Nanobody design against the Lapidilactobacillus protease Prp

The target was the ribosomal-processing cysteine protease Prp from Lapidilactobacillus.

Target sequence: MIQVVLHHEGDLTTPIDGYRIYGHANYAEKGQDIVCAAVSVLSVTITDELEAPIIESHSDNTLGVTQFKDCPENRVLINALEHGLRSIQRDYGGFIAVNDATGGW

Starting nanobody, numbered sequentially along the chain: QVQLQESGGGLVQSGGSLRLSCAASRNISDFLSMGWYRQAPGNQRELVASITSGGIIEYVDSVKGRFTISRDIAENTVYLQMNSLNPEDTAVYYCKGVLSFMGVGVNYWGKGTQVTVSS

A model of the two together, with the target as the first chain:
Amino acid sequence: MIQVVLHHEGDLTTPIDGYRIYGHANYAEKGQDIVCAAVSVLSVTITDELEAPIIESHSDNTLGVTQFKDCPENRVLINALEHGLRSIQRDYGGFIAVNDATGGW
Amino acid sequence: QVQLQESGGGLVQSGGSLRLSCAASRNISDFLSMGWYRQAPGNQRELVASITSGGIIEYVDSVKGRFTISRDIAENTVYLQMNSLNPEDTAVYYCKGVLSFMGVGVNYWGKGTQVTVSS
Repeated sequence: MIQVVLHHEGDLTTPIDGYRIYGHANYAEKGQDIVCAAVSVLSVTITDELEAPIIESHSDNTLGVTQFKDCPENRVLINALEHGLRSIQRDYGGFIAVNDATGGW
Repeated sequence: QVQLQESGGGLVQSGGSLRLSCAASRNISDFLSMGWYRQAPGNQRELVASITSGGIIEYVDSVKGRFTISRDIAENTVYLQMNSLNPEDTAVYYCKGVLSFMGVGVNYWGKGTQVTVSS
């Protein structure tokens, strides 16, 4: 199962200020897993477009971003990331879990 | 946005040497692999040399023993040392980086740098 943690600076009504994505969907075989493909392309592309991100980790198993510039362009990108990930979870809920975190990670 | 910027190309006499540099806007240790490709007029783009995050290096046969790929993580740069150049090495040289996540790679390319070897 893919694990997604969307971190908020304050309570859950405040903007997302970081995220961690890890694991594998195990929806299908490698090369055929549309859930992994959707999450990977969405998250890597958004991370690439962020202004001034602090990439905590990036490997085949883990993508973590703990900080990025507070600017309108990044807010749009992060909104797209969140909406895309929650949309994938809605359709593939046994293969991806999207959770929100506040305070410590 | 991930950017790869090549430098060090130019005109050189046969038997000469050049060192190409590829500066990345992102930590090069995050890439699954980085490498150099080249394209001569009328030809397809071909692999020249690559290095994986684990340090596995591959060369096309025509450059073995003449070219050396290396990286400097502190400078965020990948190098191609080209020795004993001949006119057949004339091409535009491109830096490539692959970021992978969940078994899916995203490819990034530089704009290329011209290498011209005169006889």

All structures and binding effects described here came from computation, not from measurement.

The first trial, L99V+S100L+G103Y+V104P in the binder's CDR3, was predicted to be damaging. In the starting design, Leu99 lay against the target's His58, Ser100 hydrogen-bonded to target His58 and Asp60, the backbone of Gly103 also bonded to Asp60, and Val104 rested on target helix residues Ala37 and Ser40. The variant could not be placed reliably. Losing the serine hydroxyl or stiffening the loop with proline may have contributed, and the starting design remained the current lead.

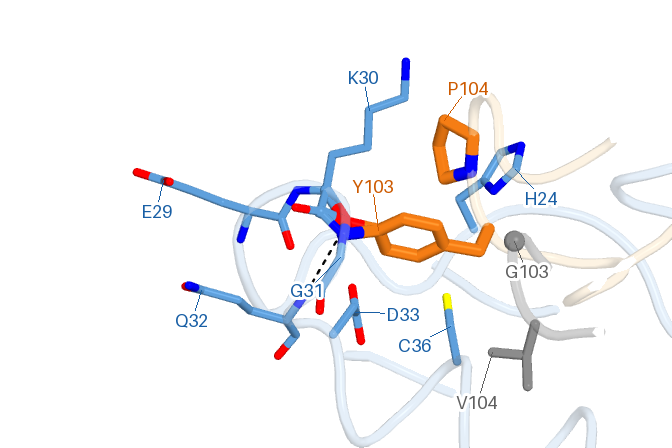
G103Y and V104P near target Lys30, Asp33 and Cys36, with old side chains in gray, new ones in orange and target residues in blue. Dashes in these pictures mark polar contacts in a single prediction; the discussion ignores those that don't recur across predictions.

L99H+M102N gave a predicted loss. Besides changing the binder's contact with target His58, it put a short polar amide in place of Met102, which had reached the target's Ile2, Cys36 and Val39. Asparagine would cover those largely nonpolar residues less well, but without a dependable model of the complex, neither replacement could be singled out.

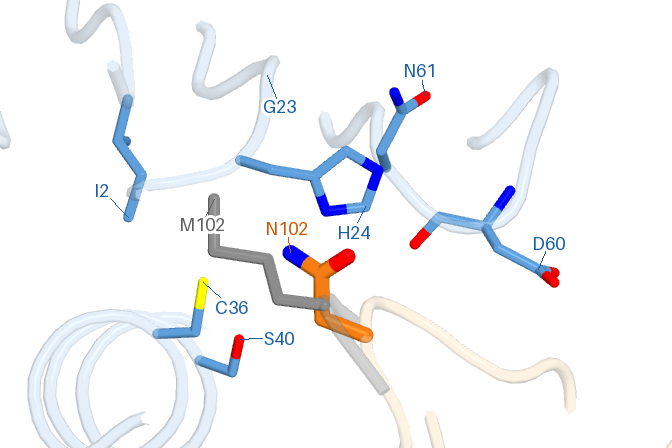
M102N with target Ile2, Cys36, Ser40 and Asp60.

F101G+V104I+Y108R was predicted to be harmful. The binder's Phe101 had sat between the target's helix, at Ser40 and Val44, and its strands, at Ile21 and Asn61 through Leu63. Glycine left nothing to fill that space, a plausible cause of the loss. The trial also enlarged binder residue 104 and removed the Tyr108 ring from target Asp48, and the binding mode became uncertain.

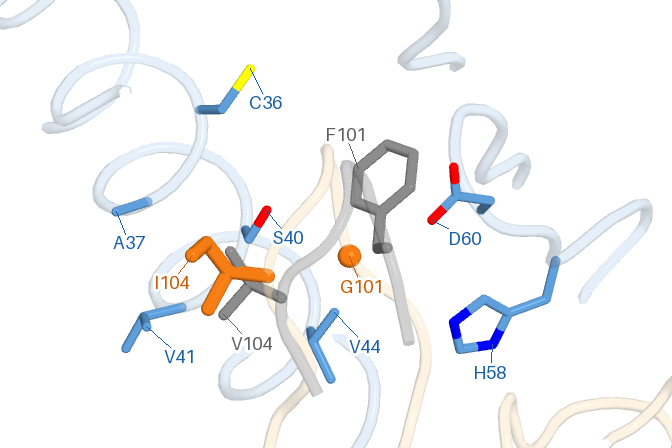
F101G and V104I with target Ala37, Ser40, Val44 and Asp60.

The next pair, L99P+F101M, also came out as a predicted loss, with no settled position on the target. Methionine kept binder residue 101 hydrophobic but lacked the flat ring that had met target Ile21 and Leu63. Proline, replacing the leucine beside target His58, may also have constrained the CDR3 backbone.

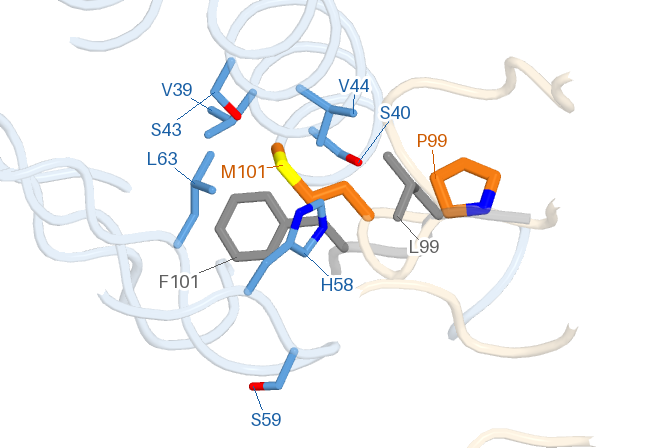
F101M and L99P laid onto the earlier design's pose, with target Ser40, Val44, His58 and Leu63.

F101I+Y108E was predicted to be damaging and yielded no trustworthy complex. Isoleucine is shorter than the binder's phenylalanine and branches near the backbone, so it may have fitted poorly between the target's helix and strands. Glutamate brought a negative charge to a binder position that had touched the target's acidic Asp48.

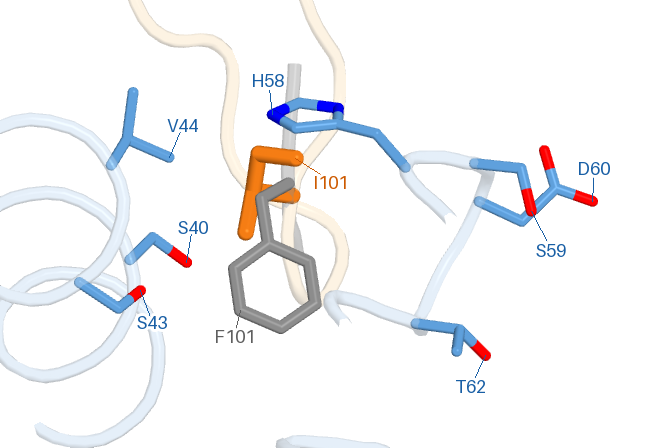
F101I with target Ser40, Ser43, Val44 and Thr62.

For L99M+F101W, the predicted effect was harmful. Binder residue 99 stayed hydrophobic and residue 101 stayed aromatic, yet the variant's placement was unreliable. Tryptophan may have been too large for the space Phe101 occupied among target Ile21, Val44 and Leu63, although the methionine could also have contributed.

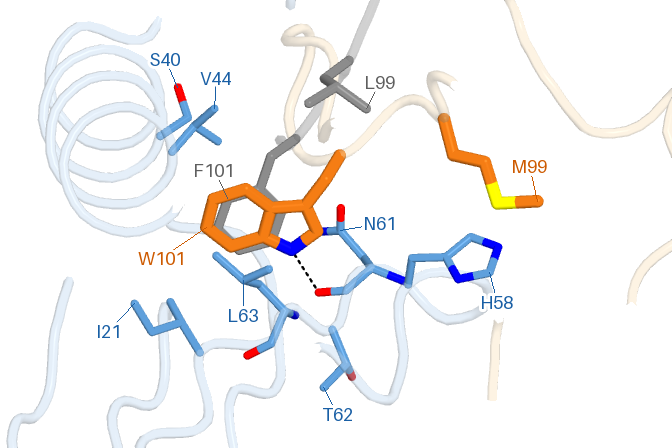
F101W and L99M with target Ile21, Val44, His58 and Leu63.

L99Y+F101T+M102L+Y108G brought a predicted loss. It took away the binder's rings at 101 and 108, shortened the side chain that reached target Ile2 and Val39, and enlarged the one beside target His58. No clear arrangement emerged to show which mattered most, and the starting design was still the current lead.

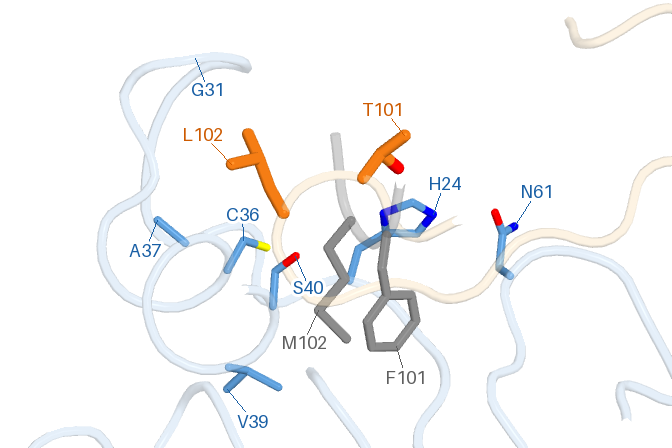
M102L and F101T with target Cys36, Val39, Ser40 and Asn61.

G103L+V104A was predicted to be strongly advantageous. The binder's Gly103 had offered only a backbone hydrogen bond to target Asp60, whereas Leu103 lay against target Lys30, Cys36 and Ala37 and bonded through its backbone to Ser40. Where Val104 had touched target Ala37 and Ser40, Ala104 sat farther along the helix, on Ser40, Val41 and Val44.

The binder shifted, and its Gln1 and Val2 lost their hydrogen bonds to target Asp48, while its Arg26 gained one to the backbone of target Ser57. Wider hydrophobic coverage around the helix probably outweighed the lost bonds, though the two replacements were not tested separately. This variant became the current lead.

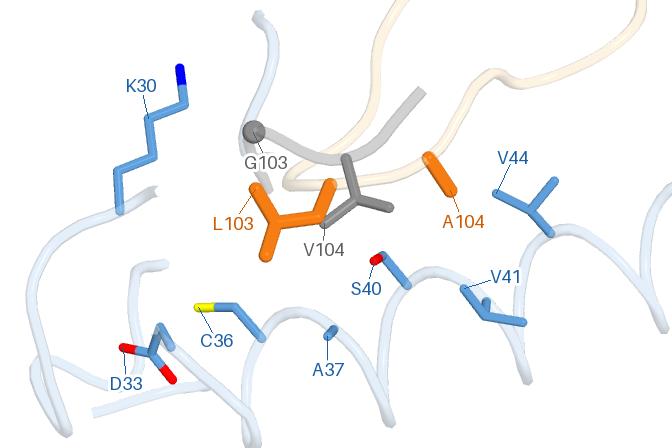
G103L and V104A with target Lys30, Cys36, Ala37, Ser40, Val41 and Val44.

R26L+G105F produced a large predicted loss and left the binder's position in doubt. In CDR1, leucine could not reproduce the Arg26 hydrogen bond to the backbone of target Ser57. In CDR3, Gly105 had only grazed target Val44, and a phenylalanine there may have crowded the helix or cost the loop needed flexibility.

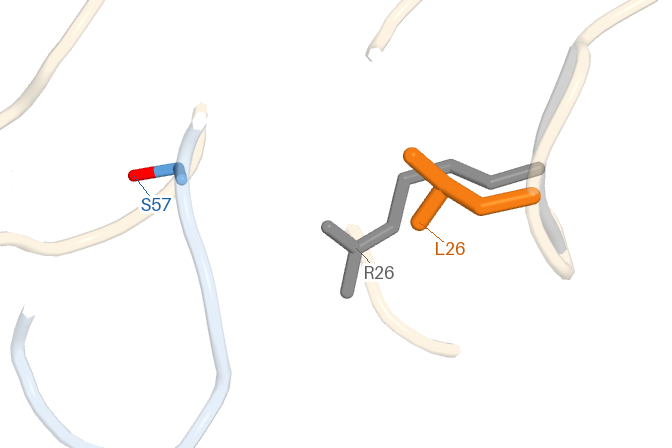
R26L with target Ser57.

M102F+A104Q+G105W+V106Y was predicted to be very damaging. In the current lead, the binder's Met102 touched target Ile2, Cys36 and Ser40, Ala104 and Gly105 lay along the helix, and Val106 met target Val44 and Leu63. Every replacement added bulk, perhaps more than the loop could accommodate at once, but no reliable structure was available to confirm that.

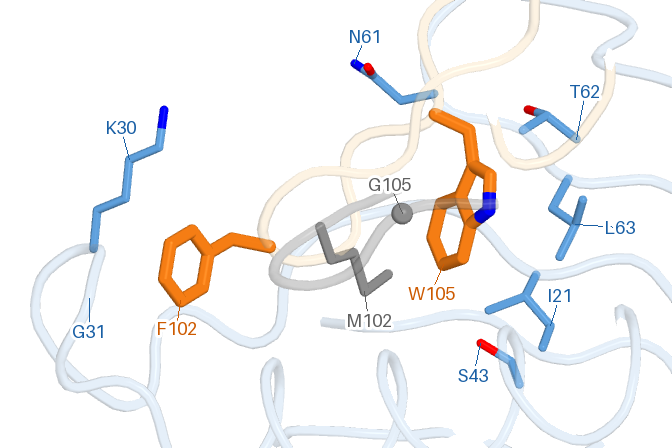
M102F and G105W with target Ile21, Lys30, Ser43 and Leu63.

S100W+L103I was predicted to be harmful. The binder's Trp100 only brushed target Ser57, Ser59 and Asp60, as the serine had. Ile103 kept the contact with target Ala37 but lost those with Lys30 and Cys36, along with the backbone bond to Ser40. That made the isoleucine the likelier cause, suggesting that leucine's more distant branch point suited this surface better.

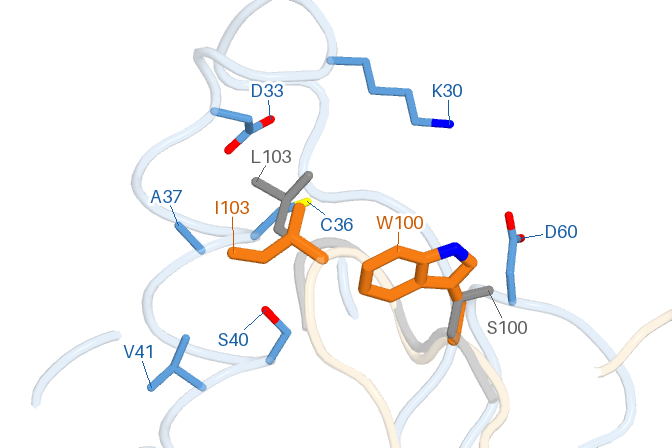
L103I and S100W with target Lys30, Cys36, Ala37, Ser40 and Asp60.

With M102R+A104T came a large predicted loss, and the complex could not be modelled with confidence. Arginine put a charge where the binder's Met102 had met target Ile2 and Cys36. Threonine put a branched, polar side chain where Ala104 had met target Val41 and Val44. Either could have been a poor match for these nonpolar neighbors.

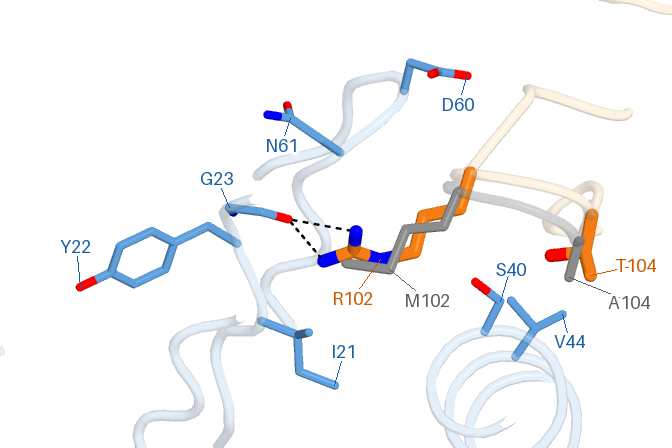
M102R and A104T with target Ile21, Ser40, Val44 and Asp60.

G54S+V106I was predicted to be damaging. Binder residue 54, in CDR2, had no consistent contact before or after. Ile106 still touched target Leu63 but no longer Val44. Nearby, the binder's Met102 traded its backbone bond to target Asp60 for one to Asn61, and its Asn107 came away from target Asp48. The loss therefore seemed more likely to stem from a disturbed CDR3.

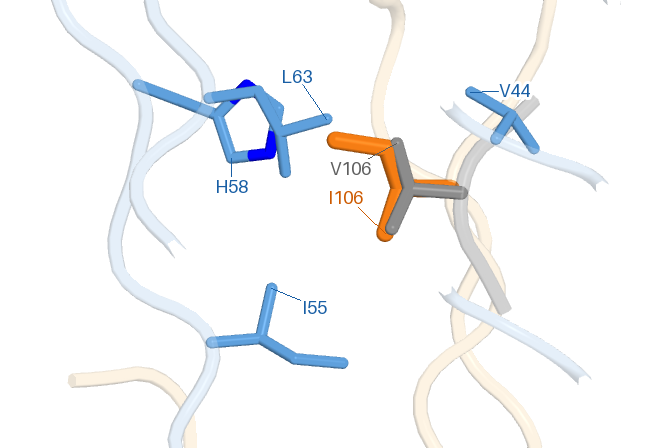
V106I with target Val44, Ile55, His58 and Leu63.

R26S+F101S was predicted to be severely harmful, and no convincing binding mode remained. One short serine replaced the binder arginine that had reached the backbone of target Ser57. The other replaced the ring set among target Ile21, Val44 and Leu63, probably leaving that hydrophobic site unfilled.

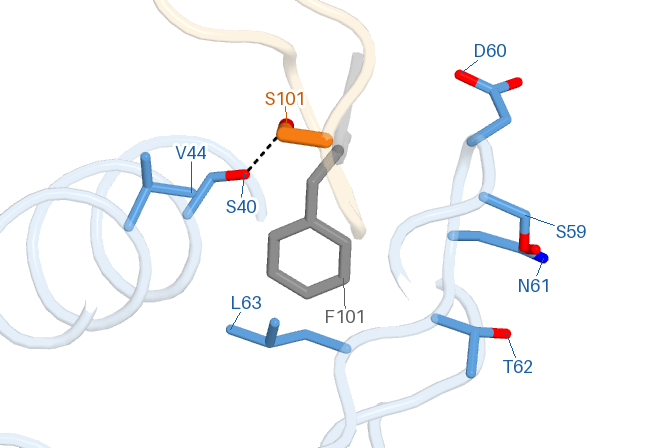
F101S with target Ser40, Val44, Thr62 and Leu63.

F31Y+L99W+M102N+V106L was predicted to be helpful. Binder residues 31 and 99 had made no lasting contacts in the current lead. Now Tyr31 met target Ile55, and Trp99 covered target Val44, Thr47 and Leu63 while hydrogen-bonding to Ser57. Leu106 kept target Val44 and exchanged Leu63 for Asp48. Asn102 gave up target Ile2 and Ser40, touched Cys36 and Asn61, and kept the backbone bond to Asp60.

The binder shifted again, its Gln1 forming hydrogen bonds to target Asp48 and Glu49 while its Arg26 and Asn107 lost theirs to Ser57 and Asp48, respectively. The new aromatic contacts offered a plausible explanation for the gain. M102N had earlier been part of a loss, so it may simply have been carried by its partners. All four replacements passed into the current lead.

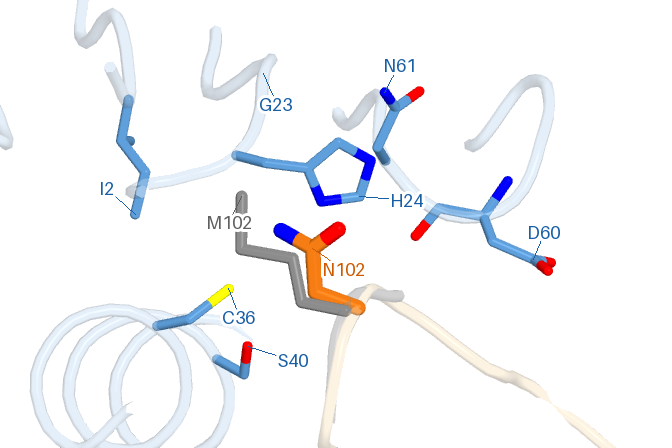
M102N with target Ile2, Cys36, Asp60 and Asn61.

V98A+N102M+A104Y gave a large predicted gain. The binder's restored Met102 reached target Ile2 and Val39, in place of the asparagine's contacts with Cys36, Asn61 and Asp60. Tyr104 lay on the same target residues as the alanine, Ser40, Val41 and Val44, presumably covering them more fully. Binder residue 98 had no regular contact in either form, and the hydrogen bond to target Ser57 passed from Trp99 to the backbone of Ser100. Better nonpolar coverage probably helped, although no single replacement was isolated. This design became the current lead.

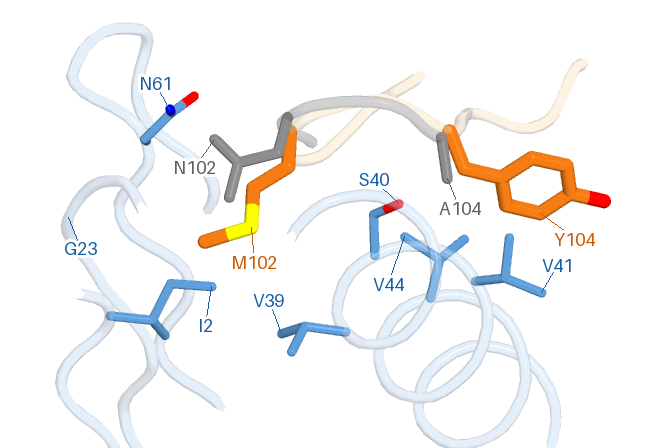
N102M and A104Y with target Ile2, Val39, Ser40, Val41 and Val44.

N27D+S53N+F101G was predicted to be highly damaging, leaving no dependable placement. The binder's Asn27 had touched target Ile54 and bonded to the backbone of Ile55, and aspartate lacks its side-chain hydrogen donor. Binder Ser53 had only skimmed target Ser57. Removing the Phe101 ring from between the target's helix and strands was probably the heavier cost.

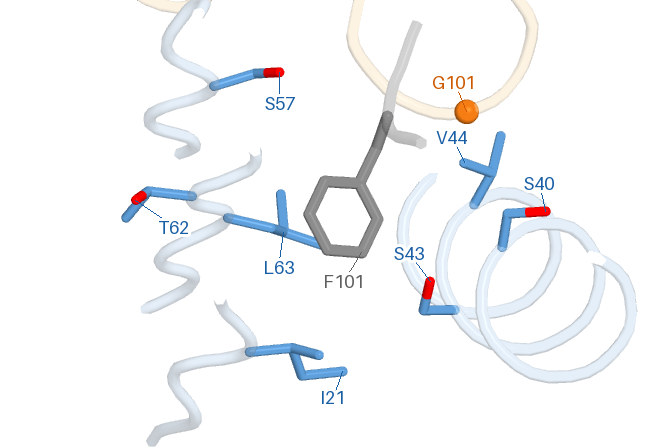
F101G laid onto the earlier design's pose, with target Ile21, Ser43, Val44 and Leu63.

D30S+F101I+M102L+Y108L resulted in a large predicted loss. The binder's Asp30 had paired backbone to backbone with target Ser57 and touched His58, and its Tyr108 had hydrogen-bonded to target Asp48, which leucine's side chain cannot do. The side chains at 101 and 102 stayed hydrophobic but changed shape. The resulting complex was too uncertain to apportion the loss.

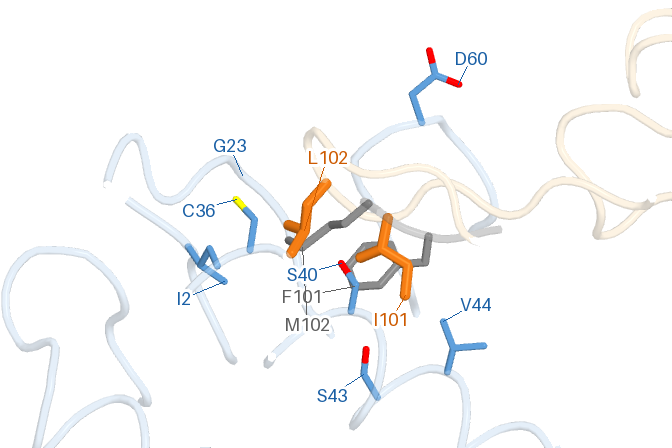
F101I and M102L with target Ile2, Cys36, Ser40 and Val44.

G54N+I56E was predicted to be tolerated, with about the same outcome as the current lead. Neither of these binder CDR2 positions made steady contact before or after, which probably explained why the added polarity and charge mattered little. The binder's Arg26 lost its contact with target Ile55 at no evident cost. The replacements were not carried forward.

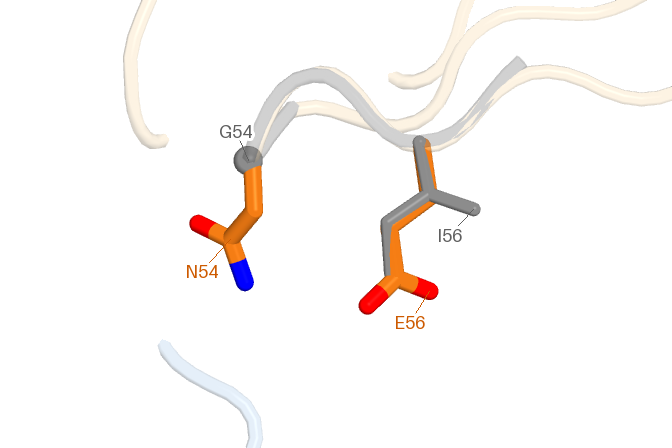
G54N and I56E, with no target residue close enough to be drawn.

The best design overall was the one reached with V98A+N102M+A104Y. It differed from the start by F31Y+V98A+L99W+G103L+V104Y+V106L, had a confidently modelled interface and was predicted to be far better than the starting nanobody.

Final sequence: QVQLQESGGGLVQSGGSLRLSCAASRNISDYLSMGWYRQAPGNQRELVASITSGGIIEYVDSVKGRFTISRDIAENTVYLQMNSLNPEDTAVYYCKGAWSFMLYGLNYWGKGTQVTVSS

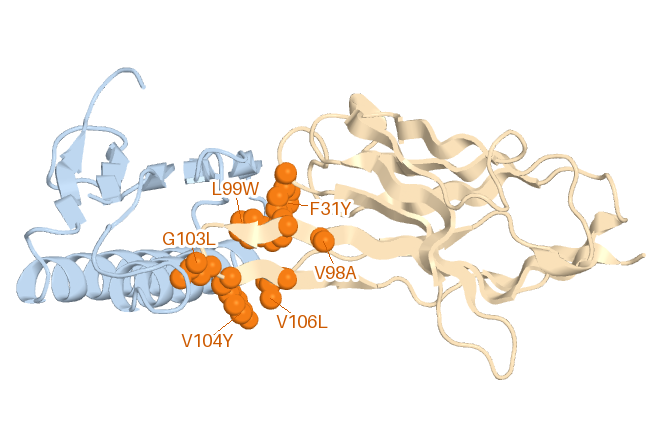
The whole final complex, with the target in pale blue, the binder in pale orange and the side chains that differ from the start as orange spheres.

For this target, the predictions favored a hydrophobic CDR3 spread over the helix from Cys36 to Asp48 and the neighboring strands. At its center was the binder's Phe101, against target Ile21, Val44 and Leu63. Every variant that replaced it fared worse, although each carried other changes too. Around it, the favored binder side chains were a large aromatic Trp99 over target Val44, Thr47 and Leu63, a flexible Met102 reaching Ile2 and Val39, Leu103 against Lys30, Cys36 and Ala37, Tyr104 along Ser40, Val41 and Val44, and Leu106 beside Val44 and Asp48.

At the rim, the best model used polar groups. The binder's Gln1, Arg26 and Tyr108 bonded to target Asp48, with Arg26 forming a salt bridge. Binder Asn27, Asp30 and Ser100 hydrogen-bonded along the target strand at Ile55 and Ser57, and Tyr31 rested on Ile55.

The predictions argued against replacing the binder's Phe101, Arg26 or Tyr108, and against isoleucine at 103 or 106, arginine at 102 and bulky rings at 105, though all of these were tested only in combinations. The CDR2 replacements that were tried offered no predicted gain.